# Mutating a minibinder against an OmpH family protein

The target was an OmpH family outer membrane protein from Roseateles.

Target sequence: MKTAITIAAVSLFAAMTGAAAQPLKIGFVDVQQVLQESAPSKAAGARLENEFGSRTKELQRLEARLREASEKLDKDAAVLSEEERGRRNRDLTNQKRELERRSREFQEDAERRQQEEQRVVKDRFDKAVKQVFEAEKYDLILQDNAPFRSAAVDVTKKVLDAMAAQK

Starting binder: MSEREEIEKRLKEMLEEAEGLGPKAYMLIKVIYERFLRSDPSDDLDVLNQAYWYFGYFRDKKRRRR

Modelled complex:
Amino acid sequence: MKTAITIAAVSLFAAMTGAAAQPLKIGFVDVQQVLQESAPSKAAGARLENEFGSRTKELQRLEARLREASEKLDKDAAVLSEEERGRRNRDLTNQKRELERRSREFQEDAERRQQEEQRVVKDRFDKAVKQVFEAEKYDLILQDNAPFRSAAVDVTKKVLDAMAAQK
Amino acid sequence: MSEREEIEKRLKEMLEEAEGLGPKAYMLIKVIYERFLRSDPSDDLDVLNQAYWYFGYFRDKKRRRR
Repeated sequence: MKTAITIAAVSLFAAMTGAAAQPLKIGFVDVQQVLQESAPSKAAGARLENEFGSRTKELQRLEARLREASEKLDKDAAVLSEEERGRRNRDLTNQKRELERRSREFQEDAERRQQEEQRVVKDRFDKAVKQVFEAEKYDLILQDNAPFRSAAVDVTKKVLDAMAAQK
Repeated sequence: MSEREEIEKRLKEMLEEAEGLGPKAYMLIKVIYERFLRSDPSDDLDVLNQAYWYFGYFRDKKRRRR
């Protein structure tokens, strides 16, 4: 008669230890670094600087003229007639209203243009992040500041490279 | 200090530093600060990131000059 061999318990224990869950692939992107270093972001900054440069200088000049006129009136007030002080005060008021009007117009135009440029750059950023996510099989990419992170999770350079490769 | 108050403090600091970067930097960052004062708190992170964007552009431009 042949002896039967029982081999059940060891195989079950080995199967339990072999069924490990797959690790999640988590990435992190530093949005501030992307916005500062990406070619689209730099191009947007240059466009806005060129577009608003002369109006900035104009507003500075108007502000300086208003300040100088106000200081001169303060210094001259004791020797000016009441009528002359009144005329200078009315002129200062008119200059202040003009400055305020031009400043509001600048604010409105600059806000609109900044938001337009921001939307373009954000669209390119979002596309680049999605490309990295899909190509490298990430499960999650975070955008918040994470002061303690390994280089293995940091996808910022990959995102910058993907943005540079876009047409 | 609330999160919005912290963001406002950072924007004010950035605006003060922008004076050293020139009038274009100051004026364009001032536009963002004025927008922050009127914006919904849900936009605060986007506004702050945009401010860092322009500050970095002008800072880097100044570093390239002789």

All structures, and the effect of every sequence change, were inferred by computation rather than measured.

## E34N/G56A

The predicted call on E34N/G56A: better. On binder helix 2, E34 had rested against target Q107, and the shorter, neutral asparagine added a hydrogen bond to it. On helix 3, G56 had only grazed target Q36, whereas alanine, which also favors helices, packed against it. Either mutation could explain the gain, and both entered the working design.

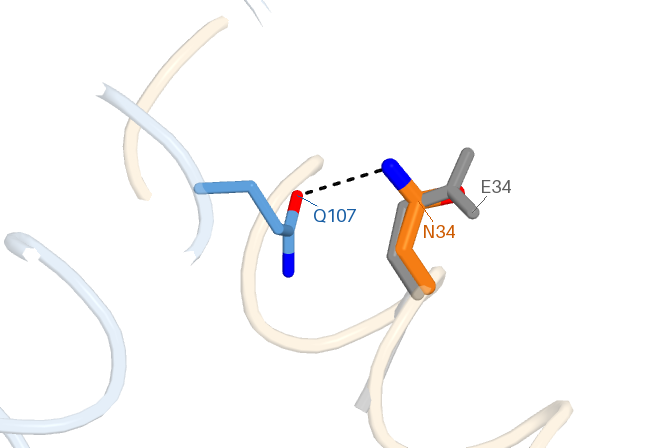
E34N beside target Q107, with the old side chain gray, the new one orange and target residues blue. The close-ups each come from a single predicted structure, whose polar contacts are dashed; the description keeps to bonds found in a majority of the models.

## M27Q/V31T/F58S

The binder was altered by M27Q/V31T/F58S, and its predicted grip loosened sharply. On helix 2, M27 had packed against target T56 and F106, and V31 against F106, Q107, A110, E111 and Q114. On helix 3, F58 had leaned on target E49. Making all three polar probably sacrificed hydrophobic packing, though no reliable binding arrangement emerged to confirm this.

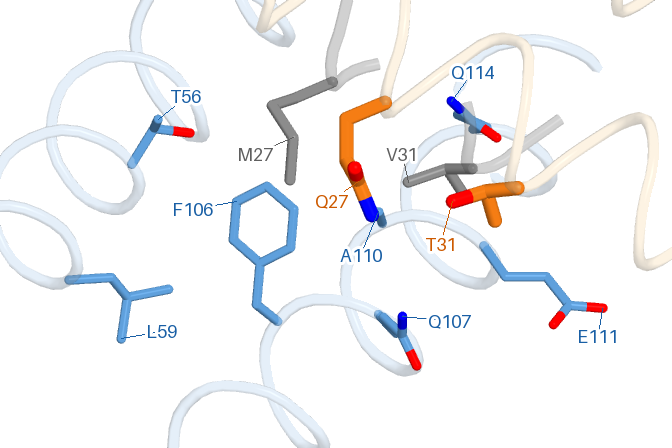
V31T and M27Q among target T56, F106, Q107 and A110.

## K30M/V31A/R38I

In the modelling, K30M/V31A/R38I appeared to compromise binding severely, leaving the binder's placement uncertain. Along helix 2, K30 had scarcely reached target Q107, so the other mutations were likelier culprits. Alanine offers less packing surface than V31, and isoleucine cannot reproduce R38's salt bridge with target E111.

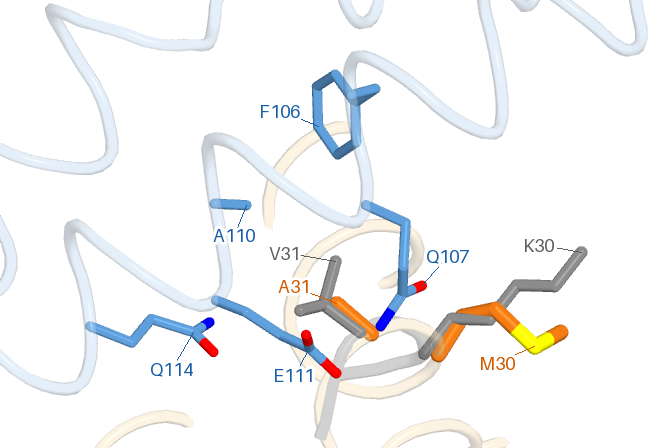
V31A and K30M near target F106, Q107 and A110, overlaid on the earlier design's pose.

## F58Y/R59H

Put simply, F58Y/R59H was predicted to make the binder stick much less tightly. On helix 3, F58 had packed against target E49, while R59 only brushed Q36. The mutations added a hydroxyl and largely removed a charge, but with no dependable model of the complex, the size of the loss went unexplained.

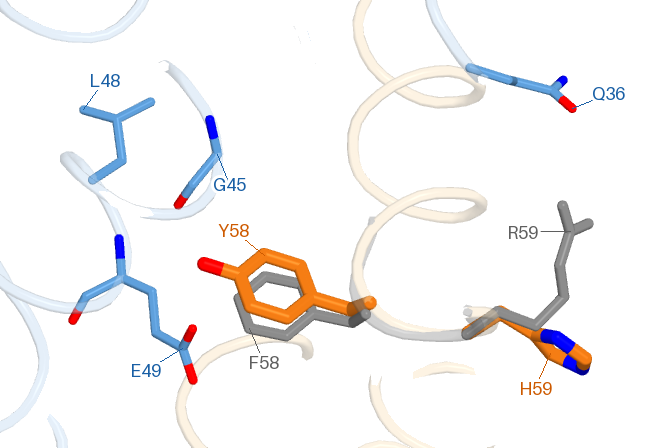
F58Y and R59H near target Q36 and E49, overlaid on the earlier design's pose.

## V31E/N49F

V31E/N49F was expected to weaken the complex greatly. Glutamate would put a charge in V31's nook, beside target F106 and the like-charged E111. Phenylalanine would add bulk where N49, on helix 3, had skimmed target Q32 and L35. Either might disrupt the fit, and the variant found no convincing position.

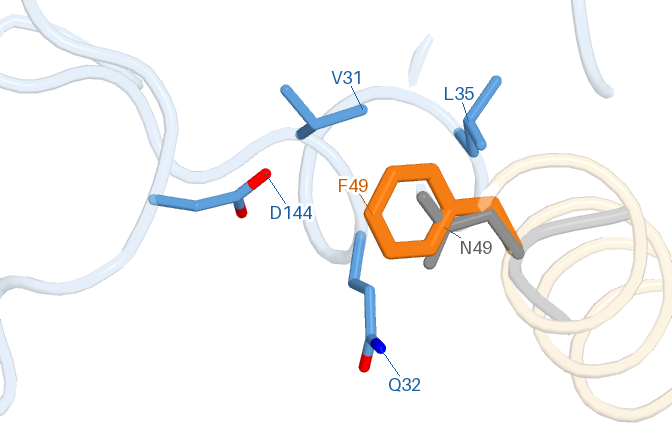
N49F near the target's V31, Q32 and L35, overlaid on the earlier design's pose.

## K24Y/A56L

The K24Y/A56L mutations badly compromised predicted affinity, and the docking became unreliable. K24, on helix 2, had packed against target E49 and G53 and formed a salt bridge with E49, although it also lay near the like-charged target K57. Tyrosine gave up that bridge, while leucine may have been too large for A56's spot against target Q36.

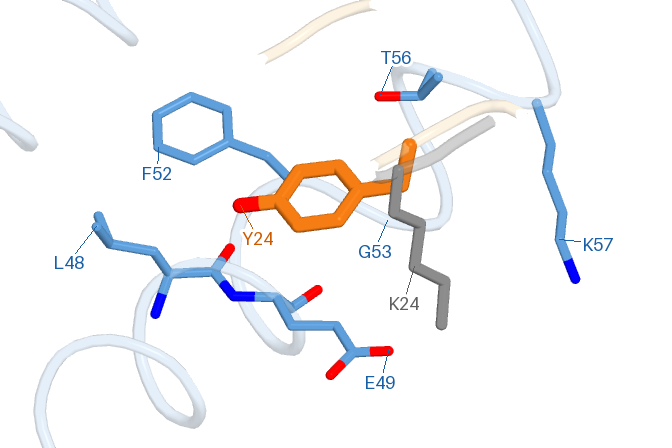
K24Y beside target E49, G53 and K57.

## V31A/Y52S

For V31A/Y52S, the predicted call was far worse, with no trustworthy complex. Both mutations shrank contacting side chains: V31 in its nook by target F106, and Y52, on helix 3, against target Q32. Every substitution of V31 so far had accompanied a large loss, suggesting that valine mattered, although none was tested alone.

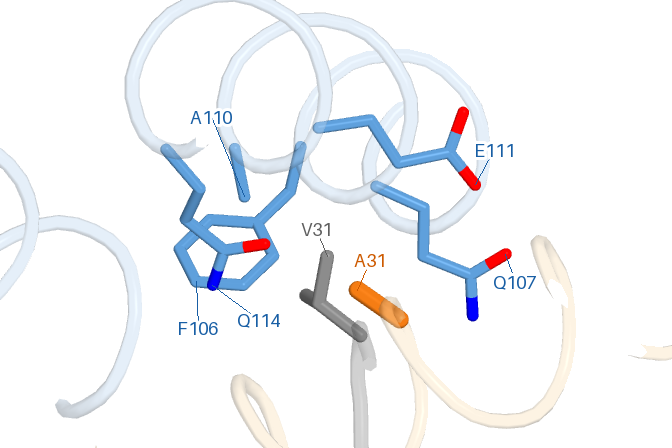
V31A facing target F106, Q107, A110, E111 and Q114.

## Q50N/R59L

With Q50N/R59L on helix 3, the binder's modelled grip became far looser. Q50 had packed against and hydrogen-bonded to target Q118, which asparagine, one carbon shorter, might not reach. Leucine removed the charge of R59, at the fringe near target Q36. The variant could not be placed with confidence, so the cause stayed uncertain.

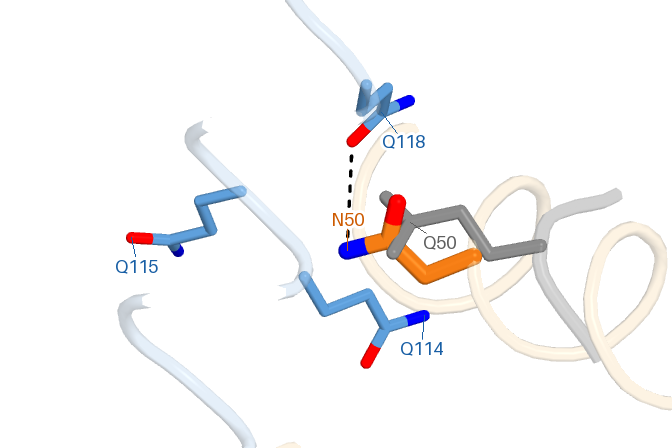
Q50N near target Q114, Q115 and Q118.

## R38Y/A56V

According to the predictions, R38Y/A56V appeared to harm binding substantially, and no clear binding mode remained. Tyrosine could not supply R38's salt bridge to target E111. Valine is bulkier and less helix-friendly than A56, which sat against target Q36. Both positions had featured in earlier losses, but never in isolation.

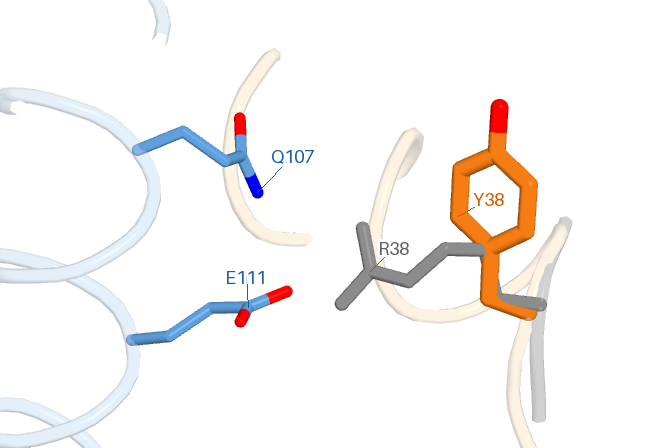
R38Y near target Q107 and E111, overlaid on the earlier design's pose.

## I32N/Y54T

In short, I32N/Y54T left the binder predicted to stick about as before. I32, on helix 2, had packed against target Q114, and Y54, on helix 3, against L48 and Q114. Their smaller, polar replacements hardly reached Q114, and binder L28 lost target L48.

New contacts may have compensated: binder M27 met target L59, binder Q50 met Q114, and binder R35 formed a salt bridge with E111. The working design stayed unchanged.

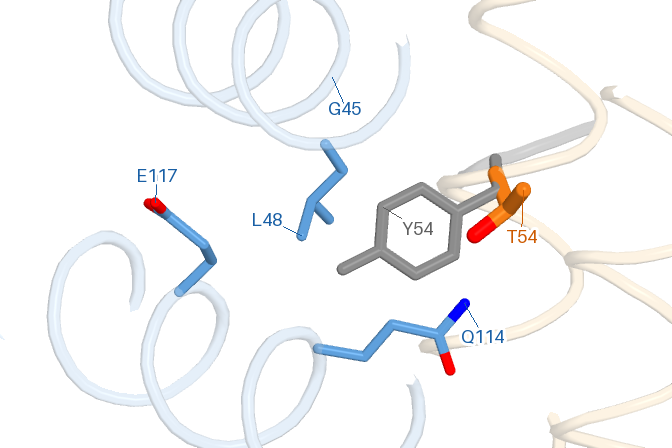
Y54T near target G45, L48, Q114 and E117.

## L28S/R35N

L28S/R35N, on helix 2, was expected to leave the complex much weaker. L28 had packed against target L48 and F52, with a hydrogen bond to Q114 involving the backbone, and R35 had lain against target E111. Small, polar serine is a poor match for that hydrophobic pair, a plausible cause of the loss, though the variant's position was unresolved.

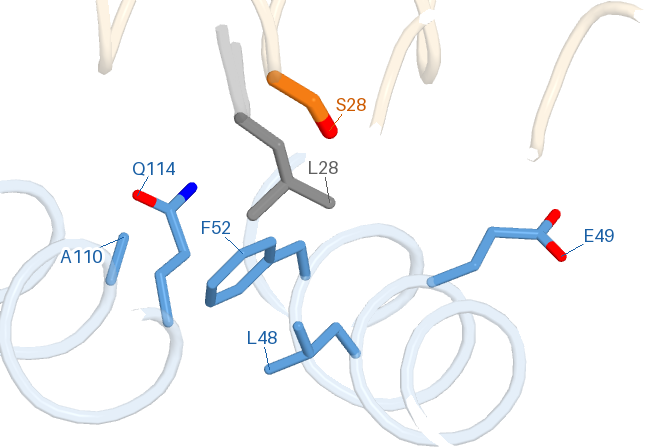
L28S facing target L48, F52 and Q114.

## K30A/Y54F/F58W

The K30A/Y54F/F58W mutations cut predicted affinity steeply and gave no credible arrangement. K30 had been marginal to target Q107, and Y54, against target L48 and Q114, had already tolerated threonine. Suspicion therefore fell on the larger tryptophan replacing F58 beside target E49, although the three effects could not be separated.

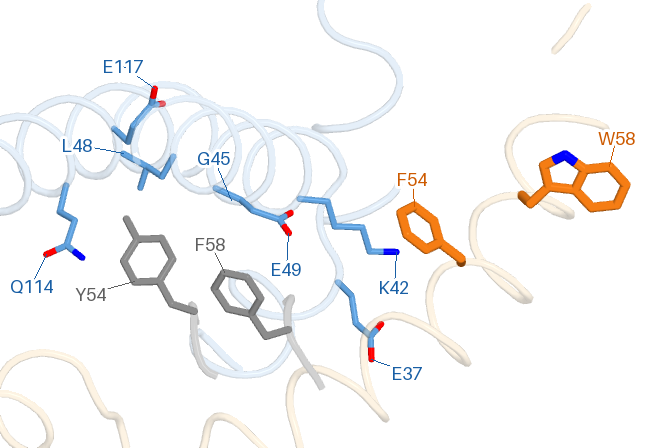
Y54F and F58W near target L48, E49 and Q114, overlaid on the earlier design's pose.

## Q50I/W53I

The computed call on Q50I/W53I, both on helix 3: better. I50 gave up glutamine's hydrogen bond to target Q118 but packed against both Q114 and Q118. I53 kept tryptophan's packing on target L35, S41 and V121, while losing A44, Q118 and a hydrogen bond to the S41 backbone.

Nearby, binder N49 and Y52 gained packing on target L35 and Q36, respectively, and binder R59 hydrogen-bonded to Q36. The compact hydrophobic side chains may have let the helix settle more snugly. Both joined the working design.

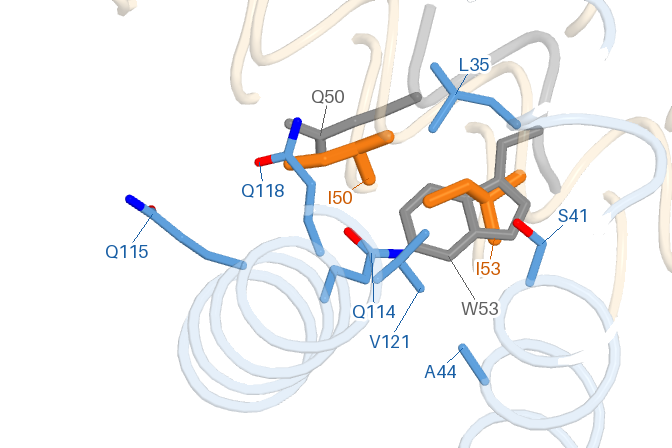
W53I and Q50I among target L35, S41, Q114, Q118 and V121.

## K24F/F58T

The binder was altered by K24F/F58T, and its predicted hold slackened greatly. F24 packed against target L48 and E49 but lost lysine's salt bridge and its contact with G53. T58 made no steady contact where phenylalanine had met E49.

Binder L28, I50 and K61 also lost packing on target F52, Q114 and E49, respectively. New contacts, including binder D60 against target K42, apparently could not offset this. All four replacements of F58 had now accompanied large losses.

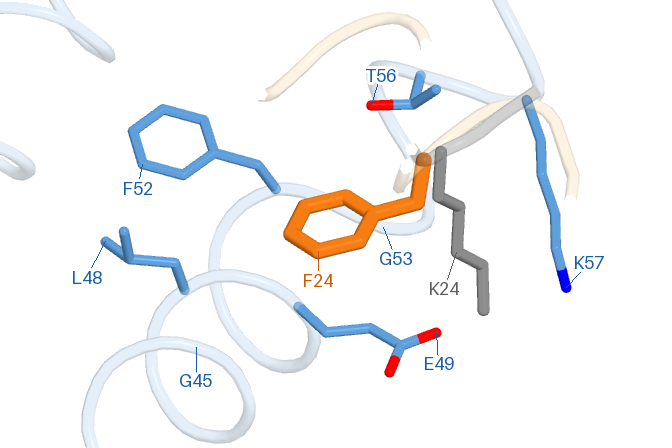
K24F near target L48, E49, F52 and G53.

## K24V/Y52I/Y54L

In the calculations, K24V/Y52I/Y54L appeared to boost binding. V24 lost the salt bridge but kept packing on target E49 and G53 and added T56, so a charge here was evidently dispensable. I52 gave up tyrosine's hydrogen bond to target Q32, retained packing on Q32 and Q36, and added L35. L54 held target L48 and Q114 while releasing A44 and G45.

Binder R10, on helix 1, gained a hydrogen bond to target Q32, and binder R35 reached Q115, while R59 lost its bond to Q36. Aliphatic side chains seemed to suit these surfaces, though no single mutation could be credited. All three entered the working design.

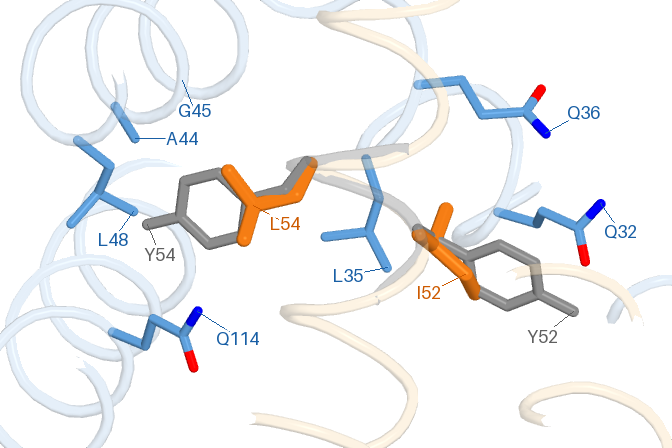
Y54L and Y52I among target Q32, L35, Q36, L48 and Q114.

## V24L/L28M/R35S

Put simply, V24L/L28M/R35S was predicted to leave the binder sticking about as tightly. On helix 2, L24 added target F52 to valine's contacts, and M28 kept L48 and F52 while adding packing on Q114. S35 lost arginine's reach to target Q115 but hydrogen-bonded to E111. The added contacts brought no net gain, and the mutations were not kept.

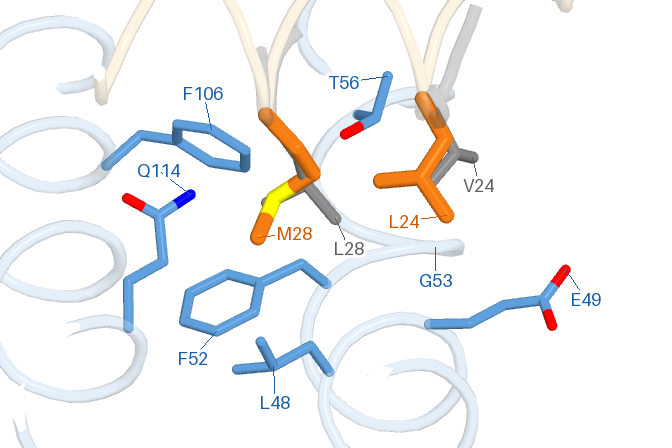
L28M and V24L near target L48, E49, F52, T56 and Q114.

## P23I/R35S

P23I/R35S was expected to leave the complex essentially unchanged. On helix 2, I23 kept proline's contact with target Q60 and added T56. S35 still touched target E111 but not Q115. This second neutral result with serine suggested that position 35 did not need arginine. Neither mutation was adopted.

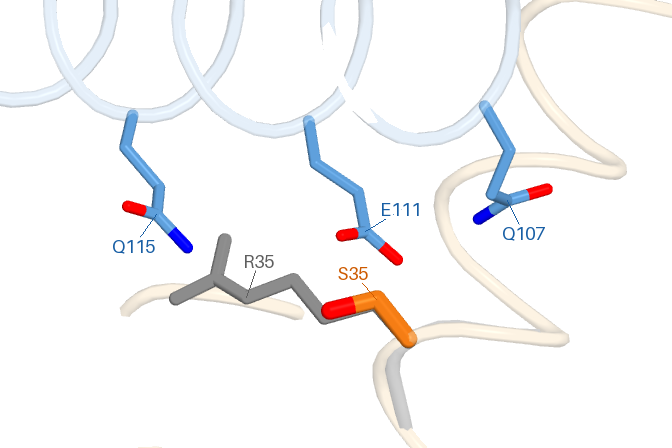
R35S near target Q107, E111 and Q115.

## The final design

The best design was the K24V/Y52I/Y54L variant, which also carried E34N/G56A and Q50I/W53I. It was predicted to bind far better than the starting binder, with a confidently modelled interface.

Final sequence: MSEREEIEKRLKEMLEEAEGLGPVAYMLIKVIYNRFLRSDPSDDLDVLNIAIILFAYFRDKKRRRR

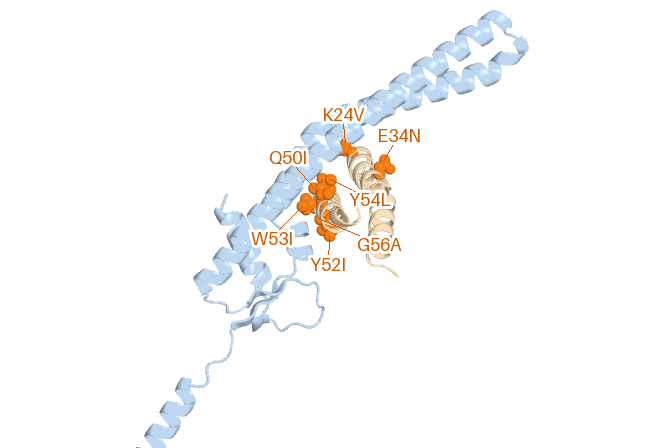
The final complex, with the target pale blue, the binder pale orange and side chains that differ from the start as orange spheres.

## What the target wanted

The predictions favored two binder helices presenting mostly medium-sized hydrophobic side chains to the target's helices. On helix 2, that meant valine or leucine at 24 near target E49 and T56, methionine at 27 against F106, leucine or methionine at 28 against L48 and F52, and valine at 31 by F106 and A110. On helix 3, they favored isoleucine at 50 against target Q114 and Q118, isoleucines at 52 and 53 around L35, leucine at 54 against L48, and alanine at 56 against Q36.

Polar contacts complemented this packing: binder N34 with target Q107, R38 with E111, and Y57 and K61 with E49, although the last two residues were never varied. Binder positions 23, 32 and 35 tolerated the substitutions in the neutral variants.

The predictions argued against replacing binder V31, R38 or F58, putting polar residues at 27 or 28, placing an aromatic ring at 24, or going larger than alanine at 56. Because every variant combined mutations, these preferences remained inferences about individual positions.